# Mutating a nanobody against a bacterial GFA family protein

Target, a bacterial GFA family protein: MSETTPLKGSCHCGATTFEVTSPPKEVTRCNCTFCTKRGPLWAYYDPEQVKFTRREQVGTYDRNAPVAHHHCQTCGCGTWTDTPVWENNAPVPGKFKVGINSRLFDDFNLDAVRVVFLDGRNLW

Starting nanobody, numbered sequentially along the chain: QVQLVESGGGLVQAGGSLRLSCAASGSDLEYYTVGWYRQAPGKQRELVAAIIFFGFVNYADSVKGRFTLSRDNAKNTVYLQMNSLKPEDTAVYYCNVKDYRQYWGQGTQVTVSS

Here is the predicted structure of the unmutated complex.
Amino acid sequence: MSETTPLKGSCHCGATTFEVTSPPKEVTRCNCTFCTKRGPLWAYYDPEQVKFTRREQVGTYDRNAPVAHHHCQTCGCGTWTDTPVWENNAPVPGKFKVGINSRLFDDFNLDAVRVVFLDGRNLW
Amino acid sequence: QVQLVESGGGLVQAGGSLRLSCAASGSDLEYYTVGWYRQAPGKQRELVAAIIFFGFVNYADSVKGRFTLSRDNAKNTVYLQMNSLKPEDTAVYYCNVKDYRQYWGQGTQVTVSS
Repeated sequence: MSETTPLKGSCHCGATTFEVTSPPKEVTRCNCTFCTKRGPLWAYYDPEQVKFTRREQVGTYDRNAPVAHHHCQTCGCGTWTDTPVWENNAPVPGKFKVGINSRLFDDFNLDAVRVVFLDGRNLW
Repeated sequence: QVQLVESGGGLVQAGGSLRLSCAASGSDLEYYTVGWYRQAPGKQRELVAAIIFFGFVNYADSVKGRFTLSRDNAKNTVYLQMNSLKPEDTAVYYCNVKDYRQYWGQGTQVTVSS
């Protein structure tokens, strides 16, 4: 299978669906209290690499600033984040990374992908 | 396995500047947390600065405004620009890559004379 084939994903109920340009080479596990409680494995993309094909009943949790955490209000899945890009120790206006919860990818062997650790509890 | 090579240390007079480099091989640094720690004789190793992949930098209070951490993904290298150096900045500086394990460089000595 070509690794450049677009990868699709969805929340459990299908209210949020998306495609990314290629499978992630790595996923990130963060140990901050929010990520520890929710359990995502983040695949990060530039916004142009992600196409949302359906976005219904989206909730946003904003108490983990500066990261916006989205979820499906119907099925409860954590779905994606908008994470600012930082330069010169300040967020760059209009520049974001999209964090996809890779648990939501269809037909992706999450057990085989490299997991990178982020010490968000101490460094964020 | 990640291998880390530090450079840029040396002797400098107070008020001077140095730029430390940490070049990595074996993995792309882009998605890792990369940082600098320092250890003075008889003291515990302490965080100086760490950068996460989207560019946020956590600086120790003692170095804020004087040190700048940056990443050059094309060169797979992280830089620590140290300005307005003080004698209390004297230490061995270690590059660190944080995964489930921590990977450390061999250290580079920085000595700031008064």

Every structure described here, and every gain or loss in binding, is a computational estimate rather than a measurement.

## 1. F54Y/Y59D/Y100I

The starting nanobody is the first baseline. In its CDR2, F54 rests against target T83 and W124 and shares a backbone hydrogen bond with W86, while Y59 grazes target N89. In CDR3, Y100 hydrogen-bonds to target R29 and contacts V115 and F117.

F54Y/Y59D/Y100I is likely a large setback. The complex cannot be modelled reliably, so no mutation can be singled out.

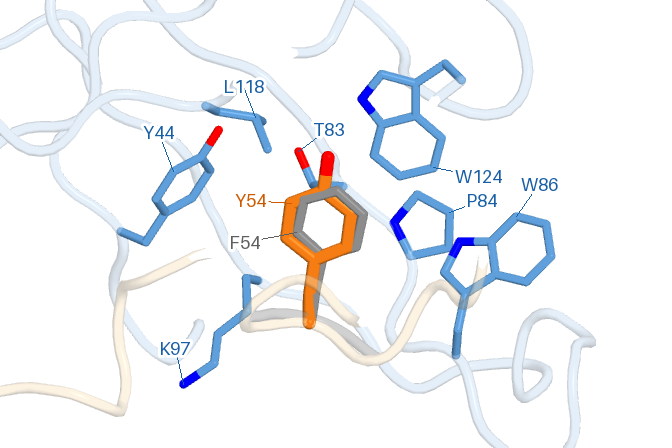
F54Y near target T83, W86 and W124, with the old side chain gray, the new one orange and target residues blue. In every panel, a dashed line is a polar contact in that particular model; the text counts only contacts that most of the models share.

## 2. F54Y/K98Y

This variant adds the same hydroxyl to binder F54, beside target T83 and W124, and replaces CDR3 K98, which lies against target D119.

The prediction is a regression from the baseline. Again the binder's placement is uncertain, leaving no contacts to explain the result.

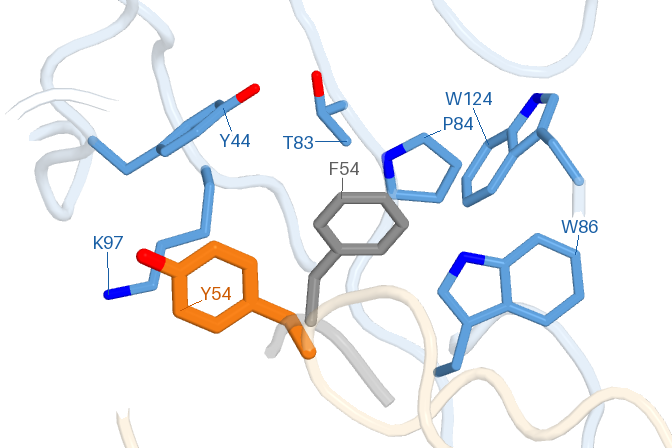
F54Y with target Y44, T83, W86 and W124.

## 3. Y31G/F56Y/K98Y

In the binder, CDR1 Y31 touches target E26, CDR2 F56 lies against target W86 and W124, and K98 meets target D119.

Compared with the baseline, Y31G/F56Y/K98Y produces tighter predicted binding, and all three mutations are carried forward. Y98 hydrogen-bonds to target N31 and spreads across F117, L118 and D119. Y56 keeps both tryptophan partners, and G31 only brushes target V116. Binder D28 gains a backbone hydrogen bond to target R114, although binder D99 loses its salt bridge there. The broader contact at position 98 plausibly helps, but is not isolated. Since variant 2 also carried K98Y, suspicion for that result shifts toward F54Y.

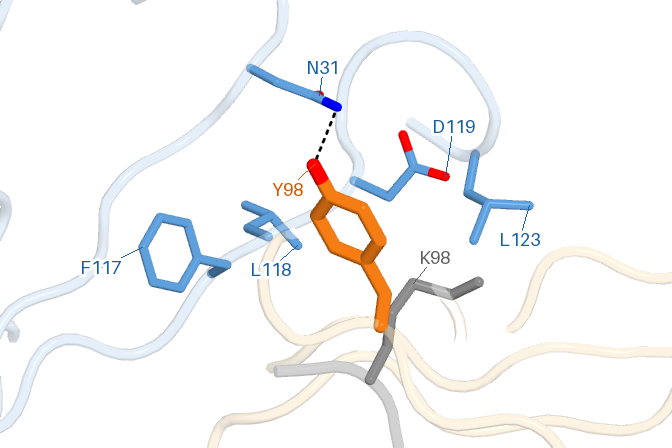
K98Y with target N31, F117, L118 and D119.

## 4. S27N/G31E/F54L

In CDR1, S27 and G31 lightly touch target R114 and V116, respectively. Binder F54 now sits among target Y44, T83, V85 and K97.

S27N/G31E/F54L is likely a setback. N27 finds no stable partner, and E31 puts a negative charge beside target E26. L54 keeps the backbone bond to target W86 but loses Y44 and V85. Charge repulsion and reduced packing could both contribute.

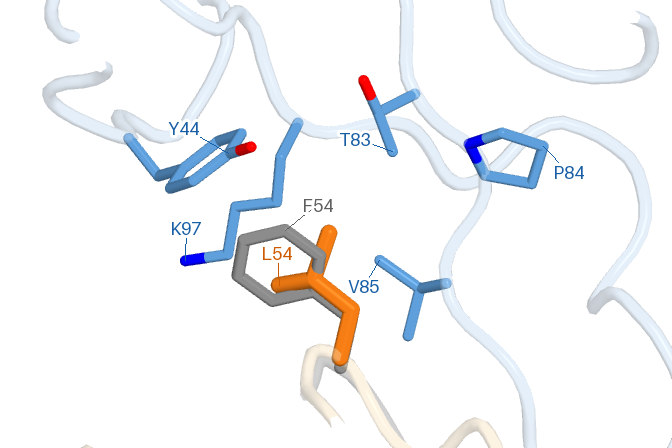
F54L with target Y44, T83, V85 and K97.

## 5. Y32W/F53H/G55V

Binder Y32, in CDR1, leans on target R114 and V116. In CDR2, F53 contacts target Y44, T83, L118 and W124, and G55 skims W86.

The computed result is a large regression from the baseline, without a dependable structure. Extra bulk at 32, polarity at 53 and lost backbone freedom at 55 are all untested explanations.

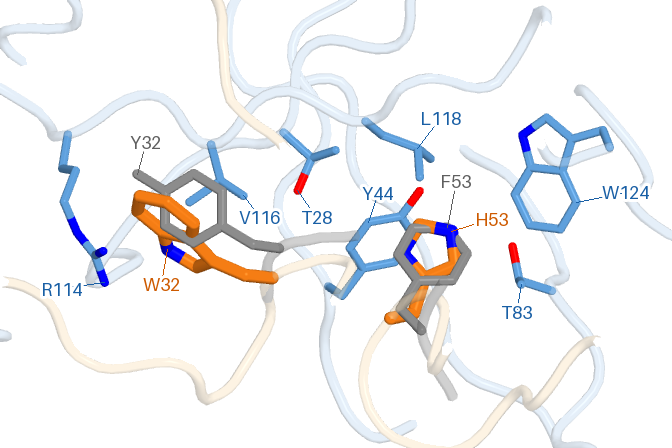
F53H and Y32W with target Y44, R114, V116, L118 and W124.

## 6. F54Y/Y98L

Binder F54 contacts target Y44, T83, V85 and K97. Binder Y98 hydrogen-bonds to target N31 and covers F117, L118 and D119.

Relative to the baseline, F54Y/Y98L gives much looser predicted binding. Y54 trades target Y44, V85 and K97 for packing with W86 and W124. L98 touches only target L123 and has no hydroxyl to offer N31. Both positions lose established partners, so either mutation may be costly.

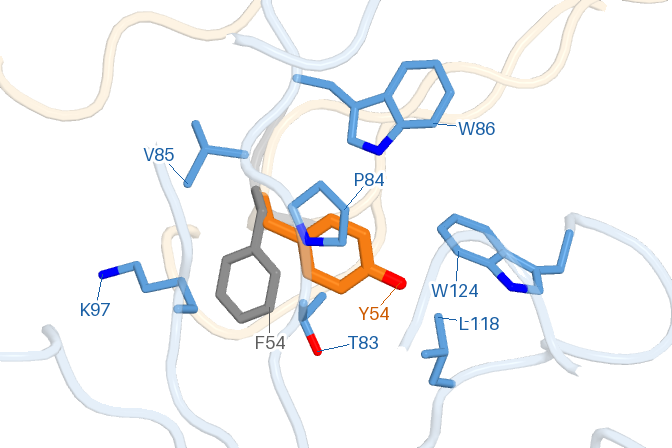
F54Y with target T83, V85, W86, K97 and W124.

## 7. Y56R

Binder Y56 sets its ring against target W86 and W124.

Y56R is likely a large setback. Arginine still reaches both tryptophans and even adds a hydrogen bond to the backbone of target W124, while binder D28 loses its bond to target R114. These contacts do not readily explain so large a drop. A flexible, charged chain may suit the tryptophans less well than an aromatic ring.

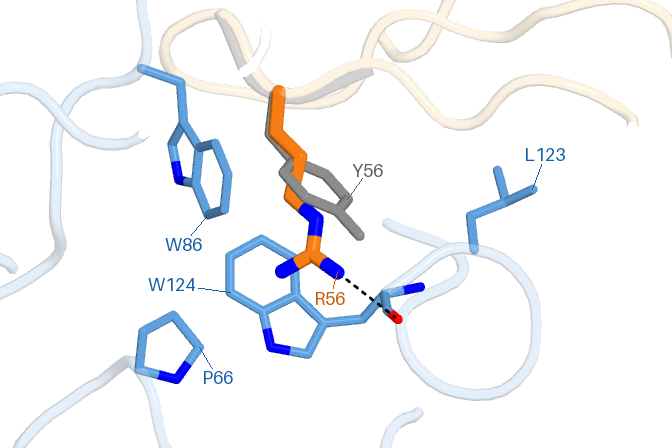
Y56R with target W86, L123 and W124.

## 8. F53D

Binder F53 occupies a largely hydrophobic patch formed by target Y44, T83, L118 and W124.

The prediction for F53D is a regression from the baseline. Aspartate makes only glancing contact with target Y44, W86 and L118. The likely cost is lost nonpolar packing, along with a charge that has no partner.

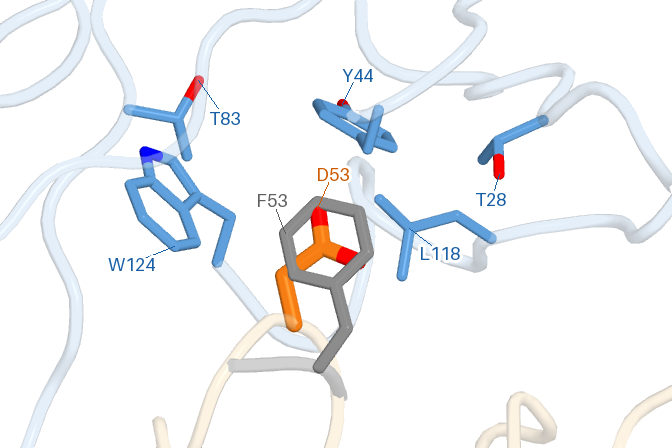
F53D with target Y44, T83, L118 and W124.

## 9. Y32N

Binder Y32 lies against target R114 and V116.

Compared with the baseline, Y32N produces much tighter predicted binding and becomes the new baseline. N32 keeps V116 and hydrogen-bonds to the backbone of target F117. Its neighbors gain too: binder T33 bonds to that backbone through both its main chain and its side chain, and the binder E30 backbone bonds to target R114. A smaller polar residue probably lets CDR1 settle against the edge of the target strand, where backbone groups are available for pairing.

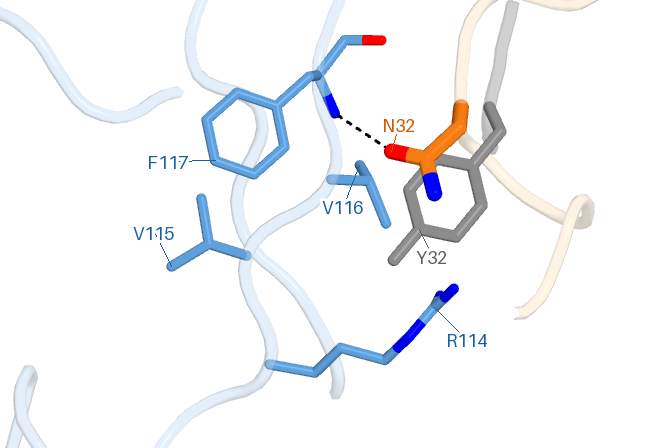
Y32N with target R114, V115, V116 and F117.

## 10. Y98K

Binder Y98 spans target N31, F117, L118 and D119. This mutation restores the starting lysine.

Y98K is likely a large setback. K98 forms a salt bridge with target D119 but loses N31 and L118. Binder Y100 also leaves target F117, and binder Q102 loses its hydrogen bond to D119. This isolated change suggests that tyrosine's broad contact, and its support of the rest of CDR3, outweigh a charge pair.

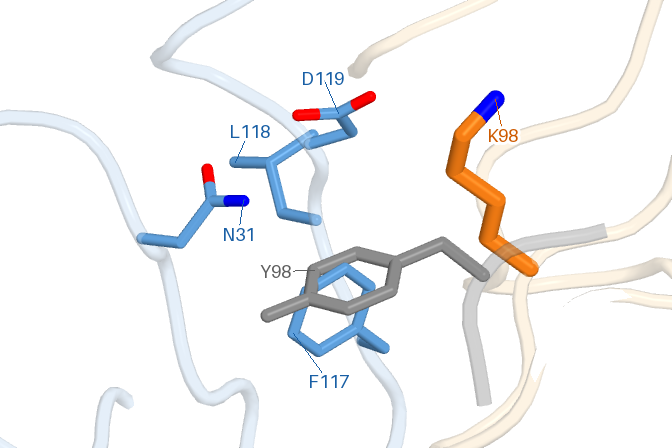
Y98K with target N31, F117, L118 and D119.

## 11. T33L/Y98W

Binder T33, in CDR1, hydrogen-bonds to the target backbone at F117 and D119. Binder Y98 covers the same stretch and target N31.

T33L/Y98W is predicted to be a large regression from the baseline. No trustworthy complex emerges. Leucine lacks threonine's hydroxyl and tryptophan may crowd the site, but their effects cannot be separated.

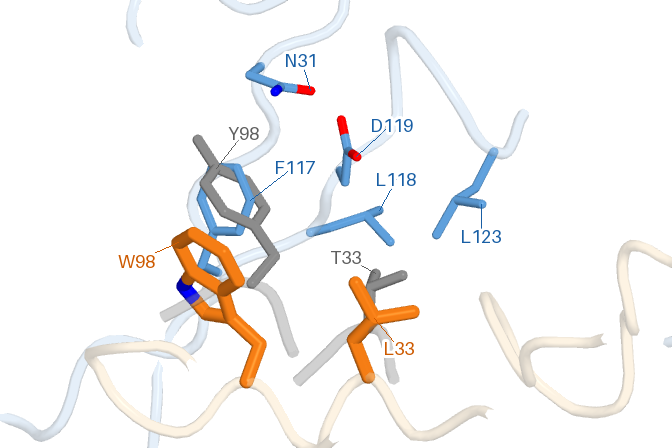
T33L and Y98W with target N31, F117, L118 and D119.

## 12. I52L/F53I

In CDR2, I52 contacts target L118, L123 and W124, and F53 contacts target T83, L118 and W124.

Relative to the baseline, I52L/F53I gives tighter predicted binding, and both mutations are kept. L52 has the same partners as before, while I53 exchanges target T83 for Y44. The gain may reflect a better fit of nonpolar shapes, though neither mutation is tested alone. Read alongside F53D, it suggests that position 53 needs hydrophobicity more than a ring.

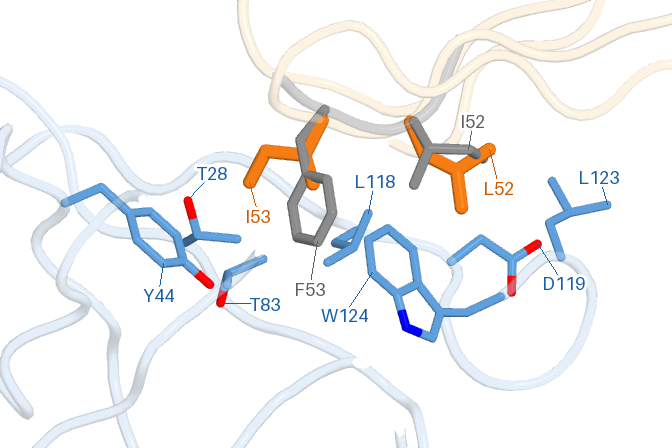
F53I and I52L with target Y44, L118, L123 and W124.

## 13. T33A/L52I/Y56N

Binder T33 bonds to the target backbone at F117 and D119, L52 contacts target L118, L123 and W124, and Y56 meets target W86 and W124.

T33A/L52I/Y56N is likely a large setback. A33 keeps the main-chain bond to F117 but loses those made by the hydroxyl. I52 no longer reaches L118, and N56 no longer reaches W124. Each loss may contribute.

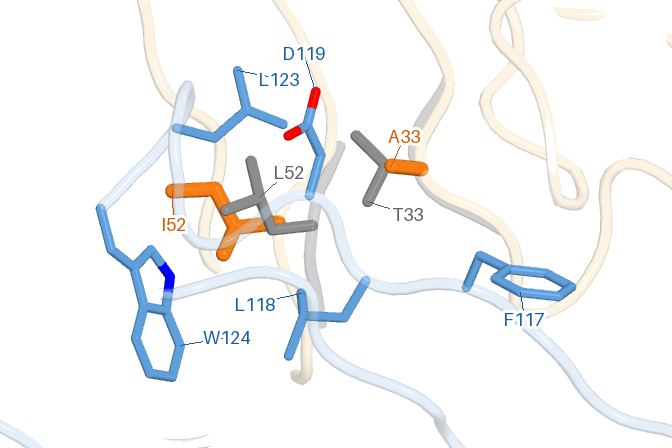
T33A and L52I with target F117, L118, D119, L123 and W124.

## 14. G31Y/N32Y/Y56F

Three starting residues return. They replace binder G31, which grazes target E26, V116 and F117; N32, which bonds to the target F117 backbone; and Y56, beside target W86 and W124.

The computed outcome is a large regression from the baseline. Y31 rests on E26 and V116, and F56 keeps both tryptophans. However, Y32 lacks the bond to F117, and the backbone bonds from binder D28, E30 and T33 disappear. Given variant 9, N32Y is the leading suspect.

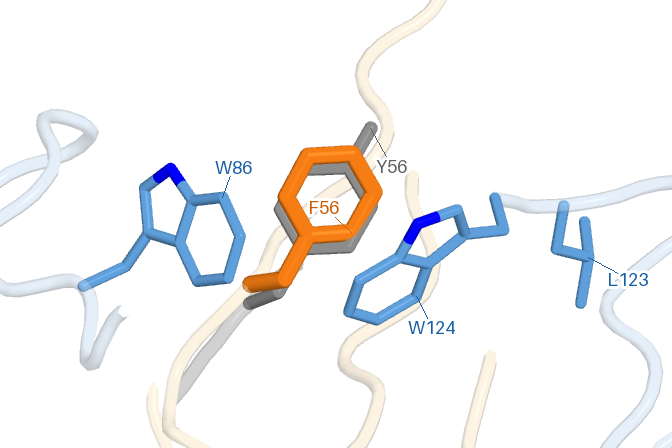
Y56F with target W86, L123 and W124.

## 15. Y56N

Here binder Y56, lying against target W86 and W124, is changed on its own.

Compared with the baseline, Y56N produces much looser predicted binding. N56 still touches both tryptophans, so the identity of its partners does not explain the drop. Together with Y56R, the result suggests that they favor a broad aromatic surface.

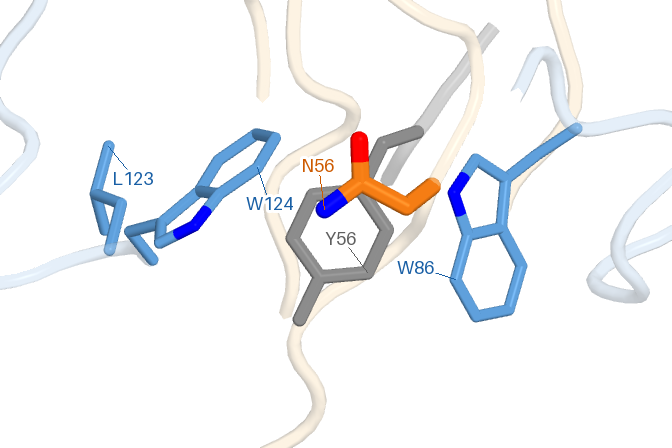
Y56N with target W86, L123 and W124.

## 16. N32Y/L52N/V57H

Binder N32 contacts target V116 and bonds to the F117 backbone. In CDR2, L52 sits against target L118, L123 and W124, and V57 brushes target N89.

N32Y/L52N/V57H is likely a large setback. The binder shifts on the target. Y32 hydrogen-bonds to target R114, but the backbone bonds from binder D28, E30 and T33 are lost. N52 retains only W124, and H57 makes little contact. Disrupted CDR1 pairing and a polar residue in the hydrophobic patch probably both matter.

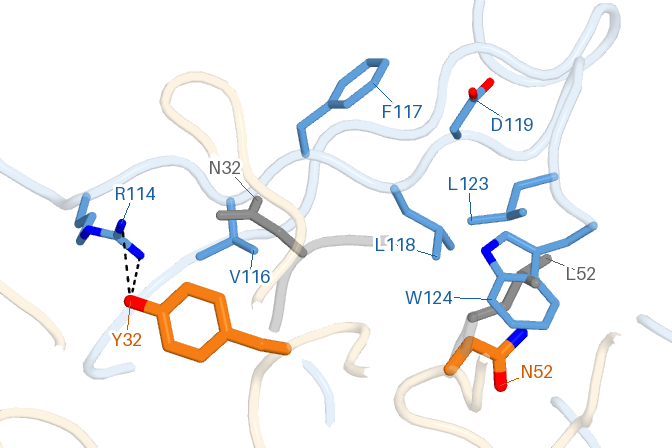
N32Y and L52N with target R114, V116, F117, L118, L123 and W124.

## 17. N58S

Binder N58, in CDR2, hydrogen-bonds to the backbone of target L123.

The prediction for N58S is a large regression from the baseline. S58 makes only faint contact with L123. Serine can form hydrogen bonds, but is probably too short to make this one.

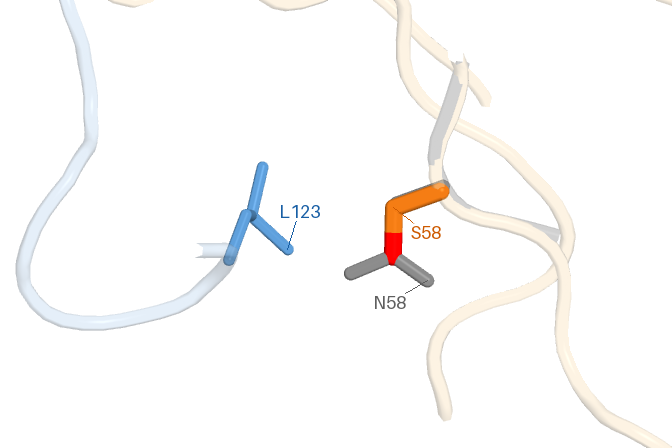
N58S with target L123.

## 18. N32Y/Y98K/Q102N

Binder N32 bonds to the target F117 backbone, and Y98 bonds to target N31 while covering F117, L118 and D119. Q102, in CDR3, hydrogen-bonds to target D119.

Relative to the baseline, N32Y/Y98K/Q102N gives much looser predicted binding. Y32 again bonds to target R114 while CDR1 loses its backbone bonds. K98 gives up target N31 and L118, and the shorter N102 has no lasting contact. Earlier single mutations already favor N32 and Y98, so the cost of Q102N remains unclear.

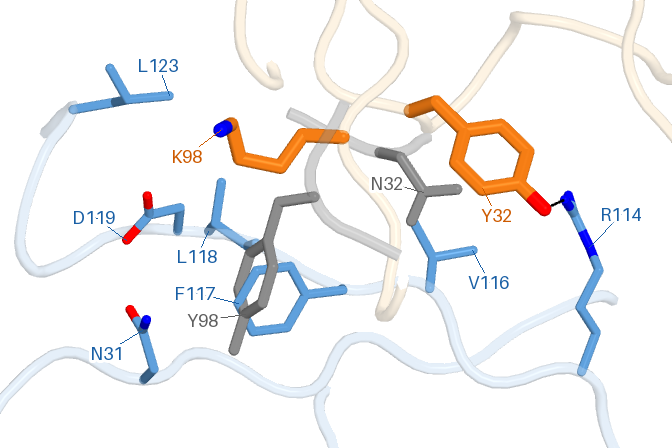
Y98K and N32Y with target N31, R114, V116, F117 and D119.

## 19. D28Y/N32W/T33Q

In CDR1, the D28 backbone bonds to target R114, N32 and T33 bond to the target F117 backbone, and T33 also bonds to the D119 backbone.

D28Y/N32W/T33Q is likely a large setback. Y28 preserves its bond, as a main-chain interaction allows, and Q33 still reaches D119. However, neither W32 nor Q33 bonds to F117, and binder Q102 loses D119. The larger side chains probably hold CDR1 away from the strand.

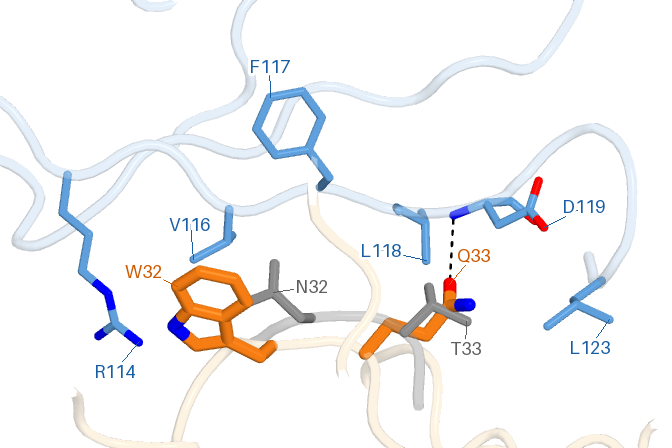
T33Q and N32W with target R114, V116, F117 and D119.

## What the predictions favor for this target

The best design is variant 12, which carries Y31G/Y32N/I52L/F53I/F56Y/K98Y. It is predicted to bind much more tightly than the starting nanobody, with a confidently modelled interface.

Its sequence: QVQLVESGGGLVQAGGSLRLSCAASGSDLEGNTVGWYRQAPGKQRELVAAILIFGYVNYADSVKGRFTLSRDNAKNTVYLQMNSLKPEDTAVYYCNVYDYRQYWGQGTQVTVSS

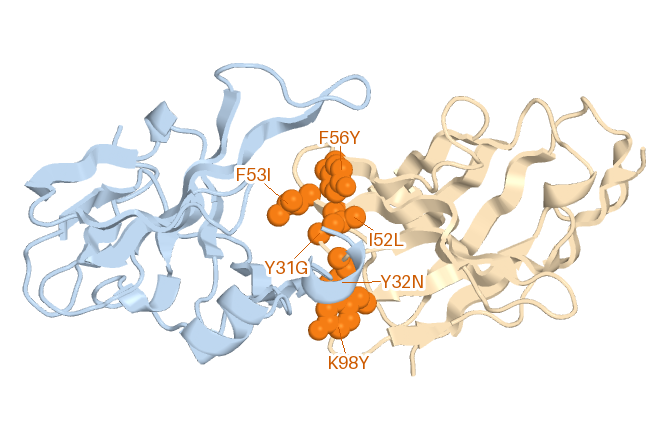
The whole final complex, with the target pale blue, the binder pale orange and side chains that differ from the start as orange spheres.

Along the target stretch from R114 to D119, the predictions favor close hydrogen bonding by CDR1. Small polar residues, N32 and T33, engage the target backbone, while the binder's main chain at 28 and 30 holds target R114. Y32N is the clearest single gain.

Around target Y44, L118, L123 and W124, they favor aliphatic side chains, L52 and I53, with framework L47 also touching L123. Aromatic rings suit binder F54, beside target T83 and V85, and Y56, against target W86 and W124. Binder N58 supplies the reach to bond to the target L123 backbone. In CDR3, tyrosine at 98 links target N31 with F117 through D119, flanked by binder Y100 and Q102.

The predictions disfavor bulky rings at binder position 32, a negative charge at 53, arginine or asparagine at 56, serine at 58 and lysine at 98. Replacing T33 or F54, making 52 polar, or placing an acid near target E26 also looks unfavorable, though only from combined mutations. A new salt bridge or hydrogen bond is not enough to justify giving up a well-placed ring at 56 or 98.